Interviewer: A proline sits on a loop just past a helix of the target, a DUF6455 domain-containing protein from Roseisalinus antarcticus. Our binder is an antibody Fv, numbered sequentially along each chain.

The target: MPHYWLTLAMSKRLGADLATAWDDGTLDAETWACTVTECRKCSRPGACRKWLARPQHDMTPPAYCRNAAFLLDLATRQPGGTVAA

The starting design: VH: DVQLQESGPSLVKPSQTLSLTCSVTGDSVTNNAWSWIRKFPGNRLEYMGYVDSKGNTYYNPSLKSRISITRDTSKNQYYLDLNSVTTEDTATYYCANFSGEYWGQGTLVTVSA VL: DIVLTQSPATLSVTPGNSVSLSCRASQSVRHYFHWYQQKSHESPRLLIKAATLRVSGIPSRFSGSGSGTDFTLSINSVETEDFGMYFCQQVKNNNRTFGGGTKLEIK

Modelled complex:
């Protein structure tokens, strides 16, 4: 339903720890709102839901995901947040 | 703009402690995680460890009993201490932020009698 | 203990030609993977983060591909300033292991 759920699910799949990012100031309310807005601009929400429903065995984010670069960058910046399999 | 600079001795005797300082400008040492990396003769890089924004540390298991990474938030610096060095610890030592986007210039430390 | 194996150890290339550098991980690192360049007497320079994301300021002739265990750095139309060492790094676990490097040299 709301695009923020798709954004949250993608962040989990890509290994970005949003709580840590919020606590250390990397993610603030403006950045989060922009991130959700990018997801609302996406023309492929149905494909996104299907991709998120797949069993996890390939970590390549969908090419259409407007937030993939931001979330991957965030995940790779986070000590302890990069240990997800 | 973030800048890092290593400082410390270029020569250390075996069995002593190698101590290096990284001075950080353009960011607070409390806003990020910060790393030490070394490059041995022969172009082999080794990730030594990091200190995160909360002050928690990770150390490479190969160095665990010998390494300490600390920081001084008032000086905006972080430090490497490597105990009981041998000639095999001869390397160029780098400080870098955790993401690897910013590196110091590197400092060659030779361990020799 | 994730091992990264880079190949070839040395690549000789004439400027203007294209090359690909390979890095293979002993187990999946997903997209938790970086590429660095290091020229003589310089610090490492991050080129590609998260396997495919070119860092701001890096020329577009550099690109990264792959995920999981097999990764490639491609350089289209190599320029004289591109010669030097290239290292891969896994960042899936805290060991943050580097590969042994590939030397790119003039043919």
């Amino acid at each position: 339903m709301p695009h923020y759920w798709l954004t949250l699910a993608m962040s989990k799949r890509l290994g970005a720890d949003l709580a840590t990012a919020w606590d250390d100031g990397t993610l603030d309310a403006e950045t989060w709102a922009c991130t959700v807005t990018e997801c609302r601009k996406c023309s492929r929400p149905g494909a996104c839901r299907k991709w998120l429903a797949r069993p996890q065995h390939d970590m390549t984010p969908p090419a259409y995901c407007r937030n993939a670069a931001f979330l991957l960058d965030l995940a790779t910046r986070q000590p302890g947040g990069t240990v997800a399999a | 703009d973030v800048q890092l600079q290593e400082s410390g001795p270029s020569l250390v005797k075996p069995s002593q402690t190698l101590s290096l300082t990284c001075s950080v400008t353009g960011d607070s040492v409390t806003n990020n995680a910060w790393s030490w990396i070394r490059k041995f003769p022969g172009n082999r890089l080794e990730y030594m460890g990091y200190v995160d924004s909360k002050g928690n540390t990770y150390y490479n298991p190969s160095l665990k009993s010998r390494i300490s990474i600390t920081r001084d938030t008032s000086k905006n610096q972080y430090y490497l201490d490597l105990n009981s060095v041998t000639t095999e610890d001869t390397a160029t030592y780098y400080c870098a932020n955790f993401s690897g986007e910013y590196w110091g210039q590197g400092t060659l430390v030779t361990v020799s009698a | 203990d994730i091992v990264l194996t880079q190949s070839p150890a040395t690549l000789s290339v004439t400027p203007g030609n294209s090359v690909s550098l390979s890095c293979r991980a002993s187990q999946s690192v997903r997209h938790y993977f970086h590429w660095y360049q290091q020229k003589s007497h310089e610090s490492p320079r991050l080129l590609i983060k998260a396997a495919t994301l070119r860092v701001s300021g890096i020329p577009s002739r550099f690109s990264g591909s792959g995920s999981g265990t097999d990764f490639t750095l491609s350089i289209n139309s190599v320029e004289t300033e591109d010669f030097g060492m290239y290292f891969c790094q896994q960042v899936k676990n805290n060991n943050r292991t580097f590969g042994g490097g590939t030397k790119l040299e003039i043919k």

How do they meet?

Designer: The proline, target P79, lies against VH A33, Y50, D52 and F98, while VL covers the helix around target L72 and D73. Every structure here is a prediction, and every verdict on binding is inferred from those structures without measurement.

Interviewer: Does VL H31->W make this a better binder?

Designer: No, it's predicted to be about the same. In CDR-L1, histidine touches target M59 and L72 and hydrogen-bonds to the M59 backbone. Tryptophan adds L14 and P61 but loses that bond, and VL Y32 loses its bond to target L14, so the changes may cancel. The starting design remains the baseline.

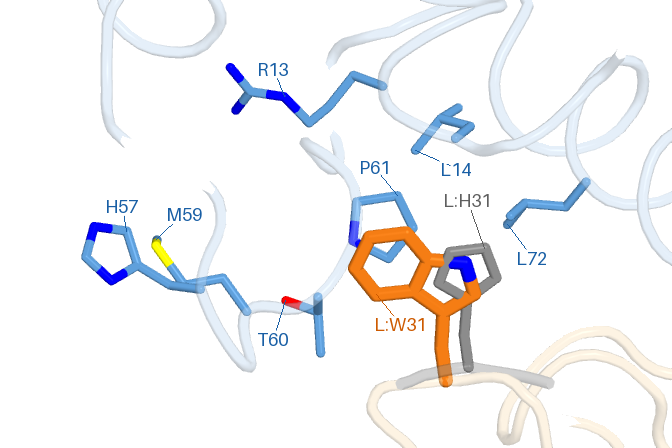
VL H31->W near target L14, M59, P61 and L72, with the old side chain gray, the new one orange and the target blue. The close-ups each come from a single predicted structure, whose polar contacts are dashed; the text goes by what most predictions agree on, which may be fewer bonds.

Interviewer: Is the effect of VH S53->T on affinity positive, negative, or null?

Designer: Null, as modelled. Neither side chain holds a steady contact from this CDR-H2 position. VH S99 newly touches target R77, but the baseline stands.

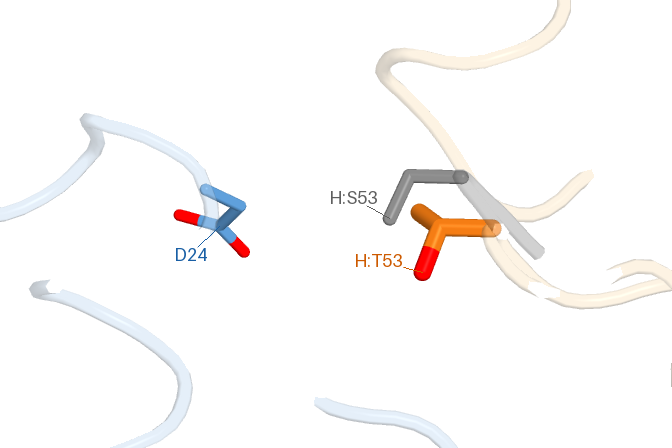
VH S53->T with target D24.

Interviewer: Does VH Y50->W + VH S53->D + VL Y32->S do anything to binding at all?

Designer: Yes, it's predicted to weaken it greatly, leaving no reliable pose. Before, VH Y50 in CDR-H2 rests on target P79, VL Y32 in CDR-L1 bonds to the target L14 backbone, and VH S53 is free. No single replacement can be blamed, and none is kept.

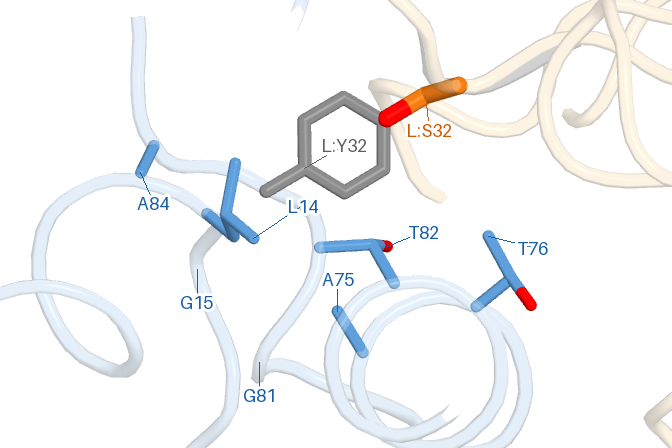
VL Y32->S, laid onto the earlier pose, with target L14, A75, T76 and T82.

Interviewer: If we introduced VH Y50->R + VH F98->Y + VL R30->L, should we expect improvement?

Designer: No, expect a steep decline, with no dependable placement. The trial alters two rings touching target P79 and removes VL R30's backbone bonds to target R13, A84 and A85. Their effects can't be separated.

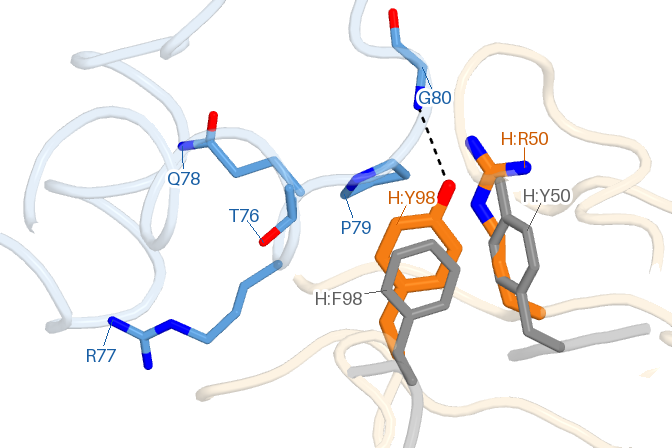
VH F98->Y and VH Y50->R with target R77, Q78 and P79.

Interviewer: Does VH D52->F + VH E101->Y + VL K92->N make a better binder?

Designer: No, a far worse one in the prediction, and its pose is uncertain. In the baseline, VH D52 touches target P79, VL K92 in CDR-L3 only grazes the target, and VH E101 in CDR-H3 forms a salt bridge with target R77. Losing that bridge could matter, but it isn't isolated.

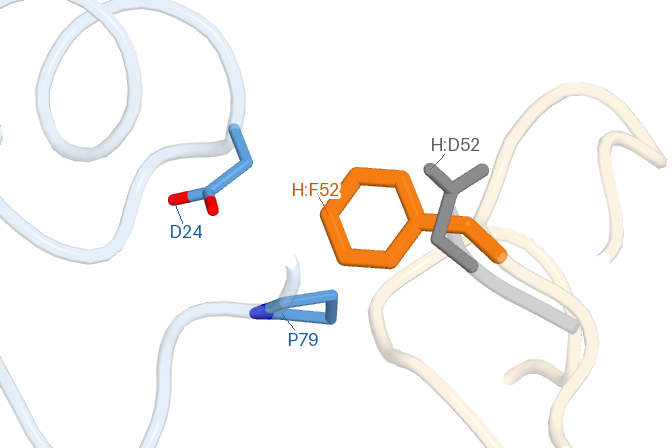
VH D52->F, laid onto the earlier pose, with target D24 and P79.

Interviewer: Is VL L53->E positive, negative, or null?

Designer: Strongly negative, by prediction, with no trustworthy pose. This CDR-L2 leucine lies on target A69 and L72. Glutamate probably suffers from putting a charge on that hydrophobic patch, close to the acidic target D73.

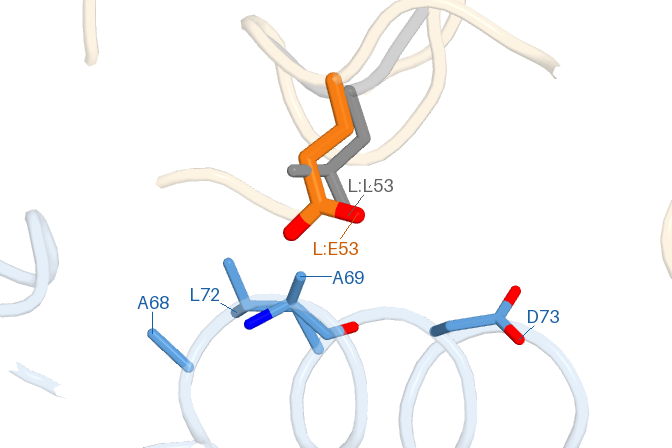
VL L53->E, laid onto the earlier pose, with target A69, L72 and D73.

Interviewer: Does VL K49->E do anything to binding?

Designer: Yes, modelled binding falls sharply and the pose becomes unreliable. This framework lysine forms a salt bridge with target D73. Reversing its charge likely turns attraction into repulsion, which the nearby target R77 apparently can't offset.

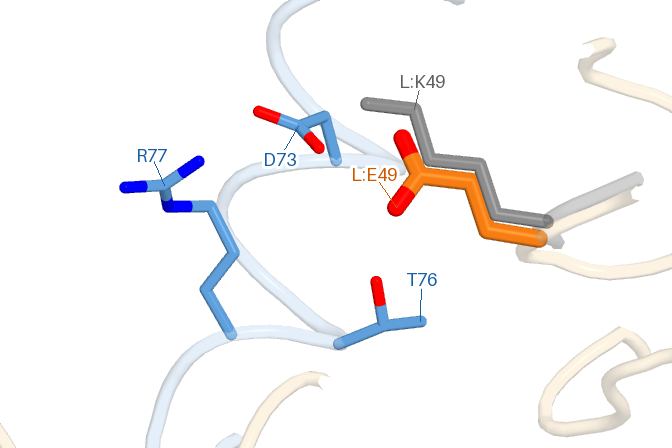
VL K49->E with target D73, T76 and R77.

Interviewer: Should we expect improvement from VL R30->M?

Designer: No, expect no meaningful change. The CDR-L1 arginine makes its backbone bonds and packs against target M59, whereas methionine only brushes M59. VH S99 picks up target R77. Those bonds seem dispensable, and the baseline holds.

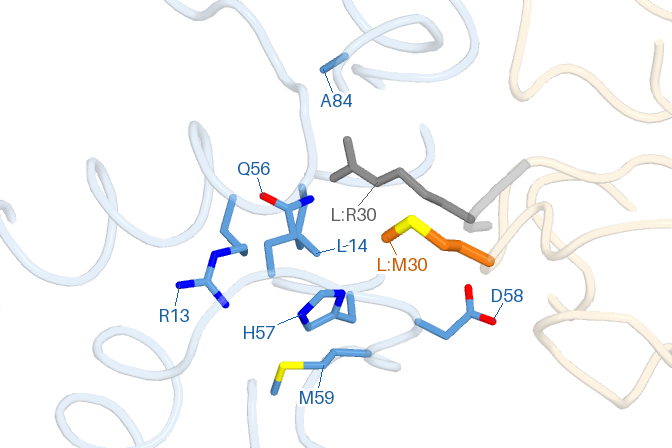
VL R30->M with target R13, M59 and A84.

Interviewer: Does VH N32->K make a better binder?

Designer: Yes, it's predicted to. Asparagine has no steady contact from CDR-H1, while the longer lysine reaches target D24. A positive charge plausibly suits that acidic spot, though the model shows only packing. This becomes the baseline.

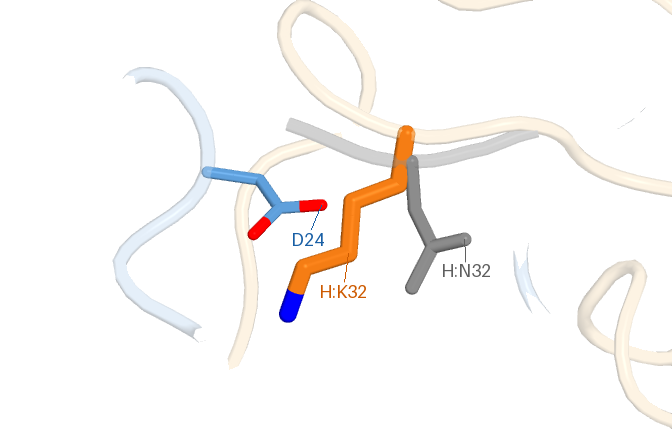
VH N32->K with target D24, the old binder laid onto the new pose.

Interviewer: Is VH F98->V positive, negative, or null?

Designer: Negative, as computed, and no convincing pose emerges. The CDR-H3 ring spans target R77, Q78 and P79, and valine is probably too short to cover that stretch. Phenylalanine stays.

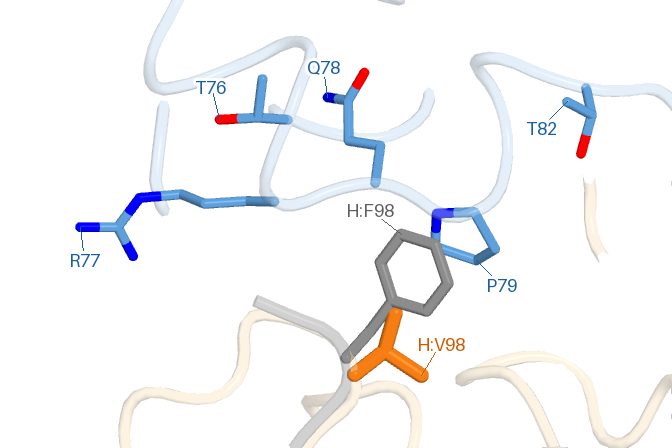
VH F98->V with target R77, Q78 and P79.

Interviewer: Does VH Y50->S do anything at all?

Designer: Not really, it's predicted to be neutral. Serine hardly reaches target P79, but VH Y58 now packs there, perhaps substituting for the lost ring. VH K32 also leaves target D24 without evident cost, so that contact may not fully explain its earlier gain. We keep the baseline.

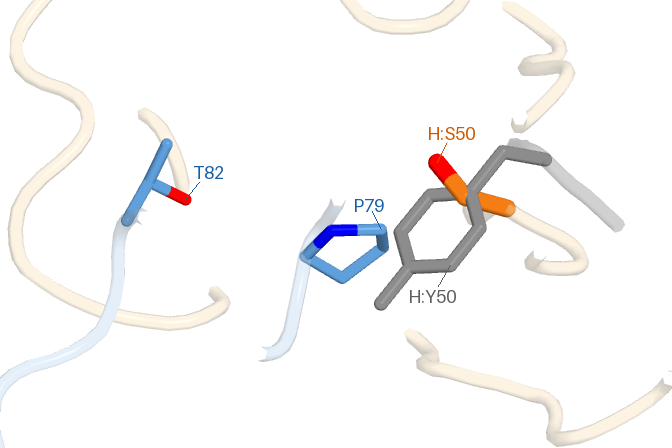
VH Y50->S with target P79 and T82.

Interviewer: If we introduced VH S99->Q, should we expect improvement?

Designer: Yes, improvement is expected. Serine in CDR-H3 just touches target R77. Glutamine keeps that contact, packs against T76, and hydrogen-bonds to T76 and to both the side chain and backbone of D73. Its longer reach and amide seem well matched to this polar helix face. VH E101 also no longer crowds the like-charged D73. This is the new baseline.

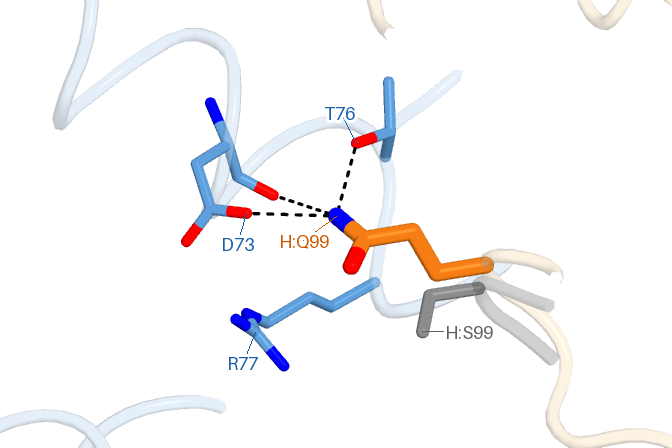
VH S99->Q with target D73, T76 and R77.

Interviewer: Does VH D52->T make a better binder?

Designer: No, a worse one, as predicted. Both side chains touch target P79 from CDR-H2, but VH N31 and K32 lose target D24. That might contribute, though the contacts don't settle it. We drop it.

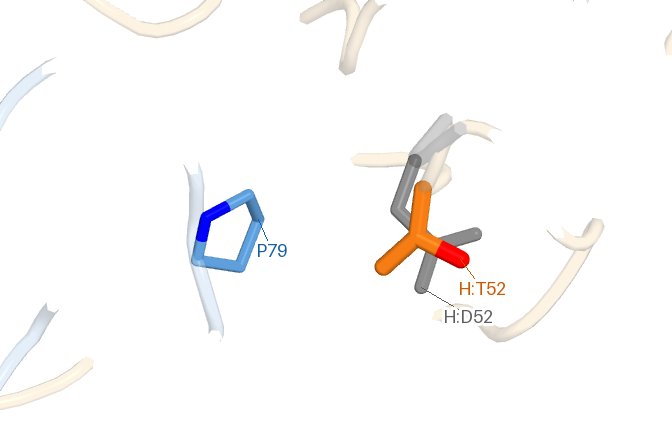
VH D52->T with target P79.

Interviewer: Is VH D52->Y + VL H31->L + VL L53->I positive, negative, or null?

Designer: Positive, in the prediction. Where aspartate only touches target P79, tyrosine packs on Q78 and P79 and hydrogen-bonds to D24 and the R77 backbone. VL L31 gives up histidine's bond to target M59, keeps L72 and adds P61. VL I53 covers target A69 and L72, where this baseline's leucine reaches only A69. The credit can't be divided, and all three enter the baseline.

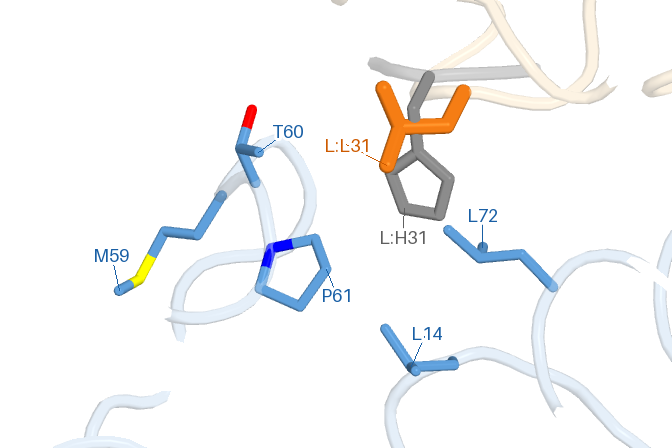
VL H31->L with target M59, P61 and L72.

Interviewer: Does VL L31->N do anything to binding?

Designer: Yes, it's predicted to weaken it severely, with no settled pose. Leucine lies against the nonpolar target P61 and L72. A small polar amide presumably covers that surface less well than leucine, histidine or tryptophan. Leucine stays.

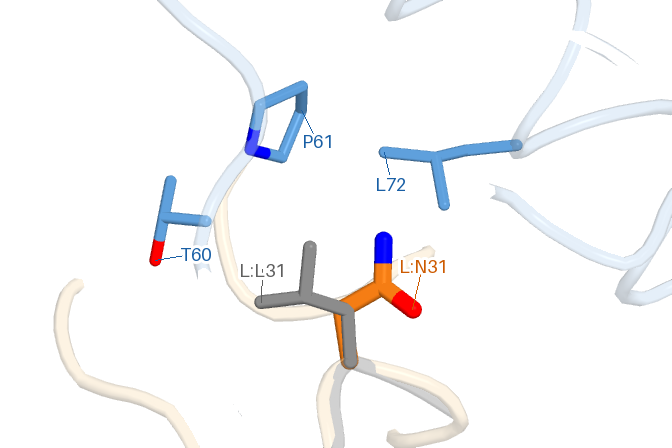
VL L31->N, laid onto the earlier pose, with target T60, P61 and L72.

Interviewer: Should we expect improvement from VL Y32->F?

Designer: No, expect little change. Without the hydroxyl, the bond to the target L14 backbone goes, and the ring rests on A75 and T76. VL R30 and L31 gain target M59 while VL S28 loses its bond to target D58. It looks like an even trade, and isn't kept.

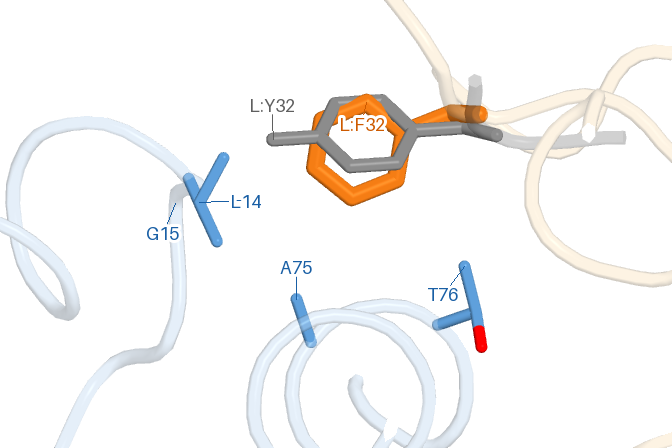
VL Y32->F with target L14, A75 and T76.

Interviewer: Does VL Y32->R make a better binder?

Designer: No, it's computed to be much the same. Arginine swaps the target L14 bond for backbone bonds to A75 and Q78. VH K54 gains a bond to target D23 and VL R30 touches M59, while VL S28 again loses D58. The position seems to accept different large side chains, and tyrosine stays.

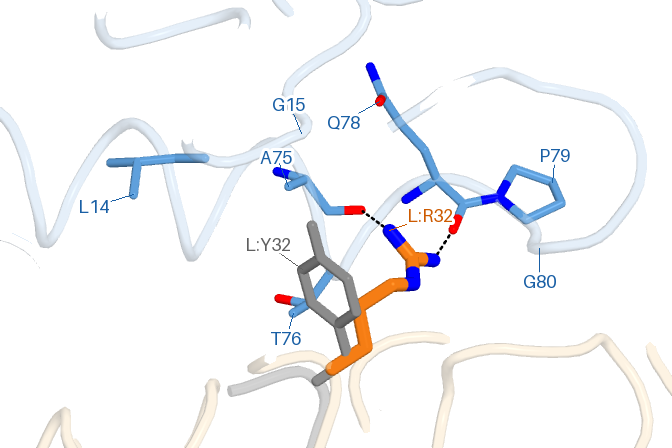
VL Y32->R with target L14, A75 and Q78.

Interviewer: Is VH N31->I + VH Y50->R + VL S28->D positive, negative, or null?

Designer: Heavily negative, as modelled, with no credible pose. Beforehand, VH N31 grazes target D24, VH Y50 sits on P79, and VL S28 bonds to D58. Aspartate might repel D58, and arginine at VH 50 appears in two poor combinations, but neither is tested alone.

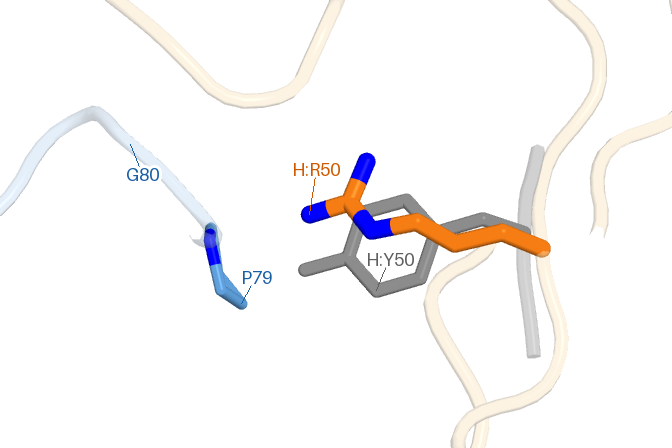
VH Y50->R, laid onto the earlier pose, with target P79 and G80.

Interviewer: Which design comes out best?

Designer: The one carrying VH N32->K + VH D52->Y + VH S99->Q + VL H31->L + VL L53->I. It's predicted to bind far better than the start, with moderate confidence in its interface.

Its sequence: VH: DVQLQESGPSLVKPSQTLSLTCSVTGDSVTNKAWSWIRKFPGNRLEYMGYVYSKGNTYYNPSLKSRISITRDTSKNQYYLDLNSVTTEDTATYYCANFQGEYWGQGTLVTVSA VL: DIVLTQSPATLSVTPGNSVSLSCRASQSVRLYFHWYQQKSHESPRLLIKAATIRVSGIPSRFSGSGSGTDFTLSINSVETEDFGMYFCQQVKNNNRTFGGGTKLEIK

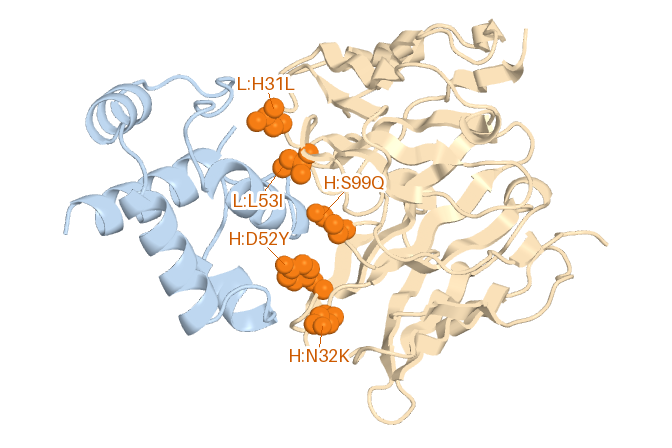
The final complex, with the target pale blue, the binder pale orange and the changed side chains as orange spheres.

Interviewer: So what does this target want?

Designer: The predictions favor hydrophobic side chains at VL 31 and 53, over target P61, A69 and L72. Along the polar helix face, they favor lysine at VL 49 for target D73 and glutamine at VH 99 for D73 and T76, with VH E101 paired to R77.

Around target R77 to P79, they favor a ring at VH 98 and, as part of a combination, tyrosine at VH 52. Lysine is preferred to asparagine at VH 32, near target D24, although that contact doesn't persist in the final model. VL 30 and 32 look more forgiving.

They argue against acids at VL 49 or 53, asparagine at VL 31, valine at VH 98 and threonine at VH 52.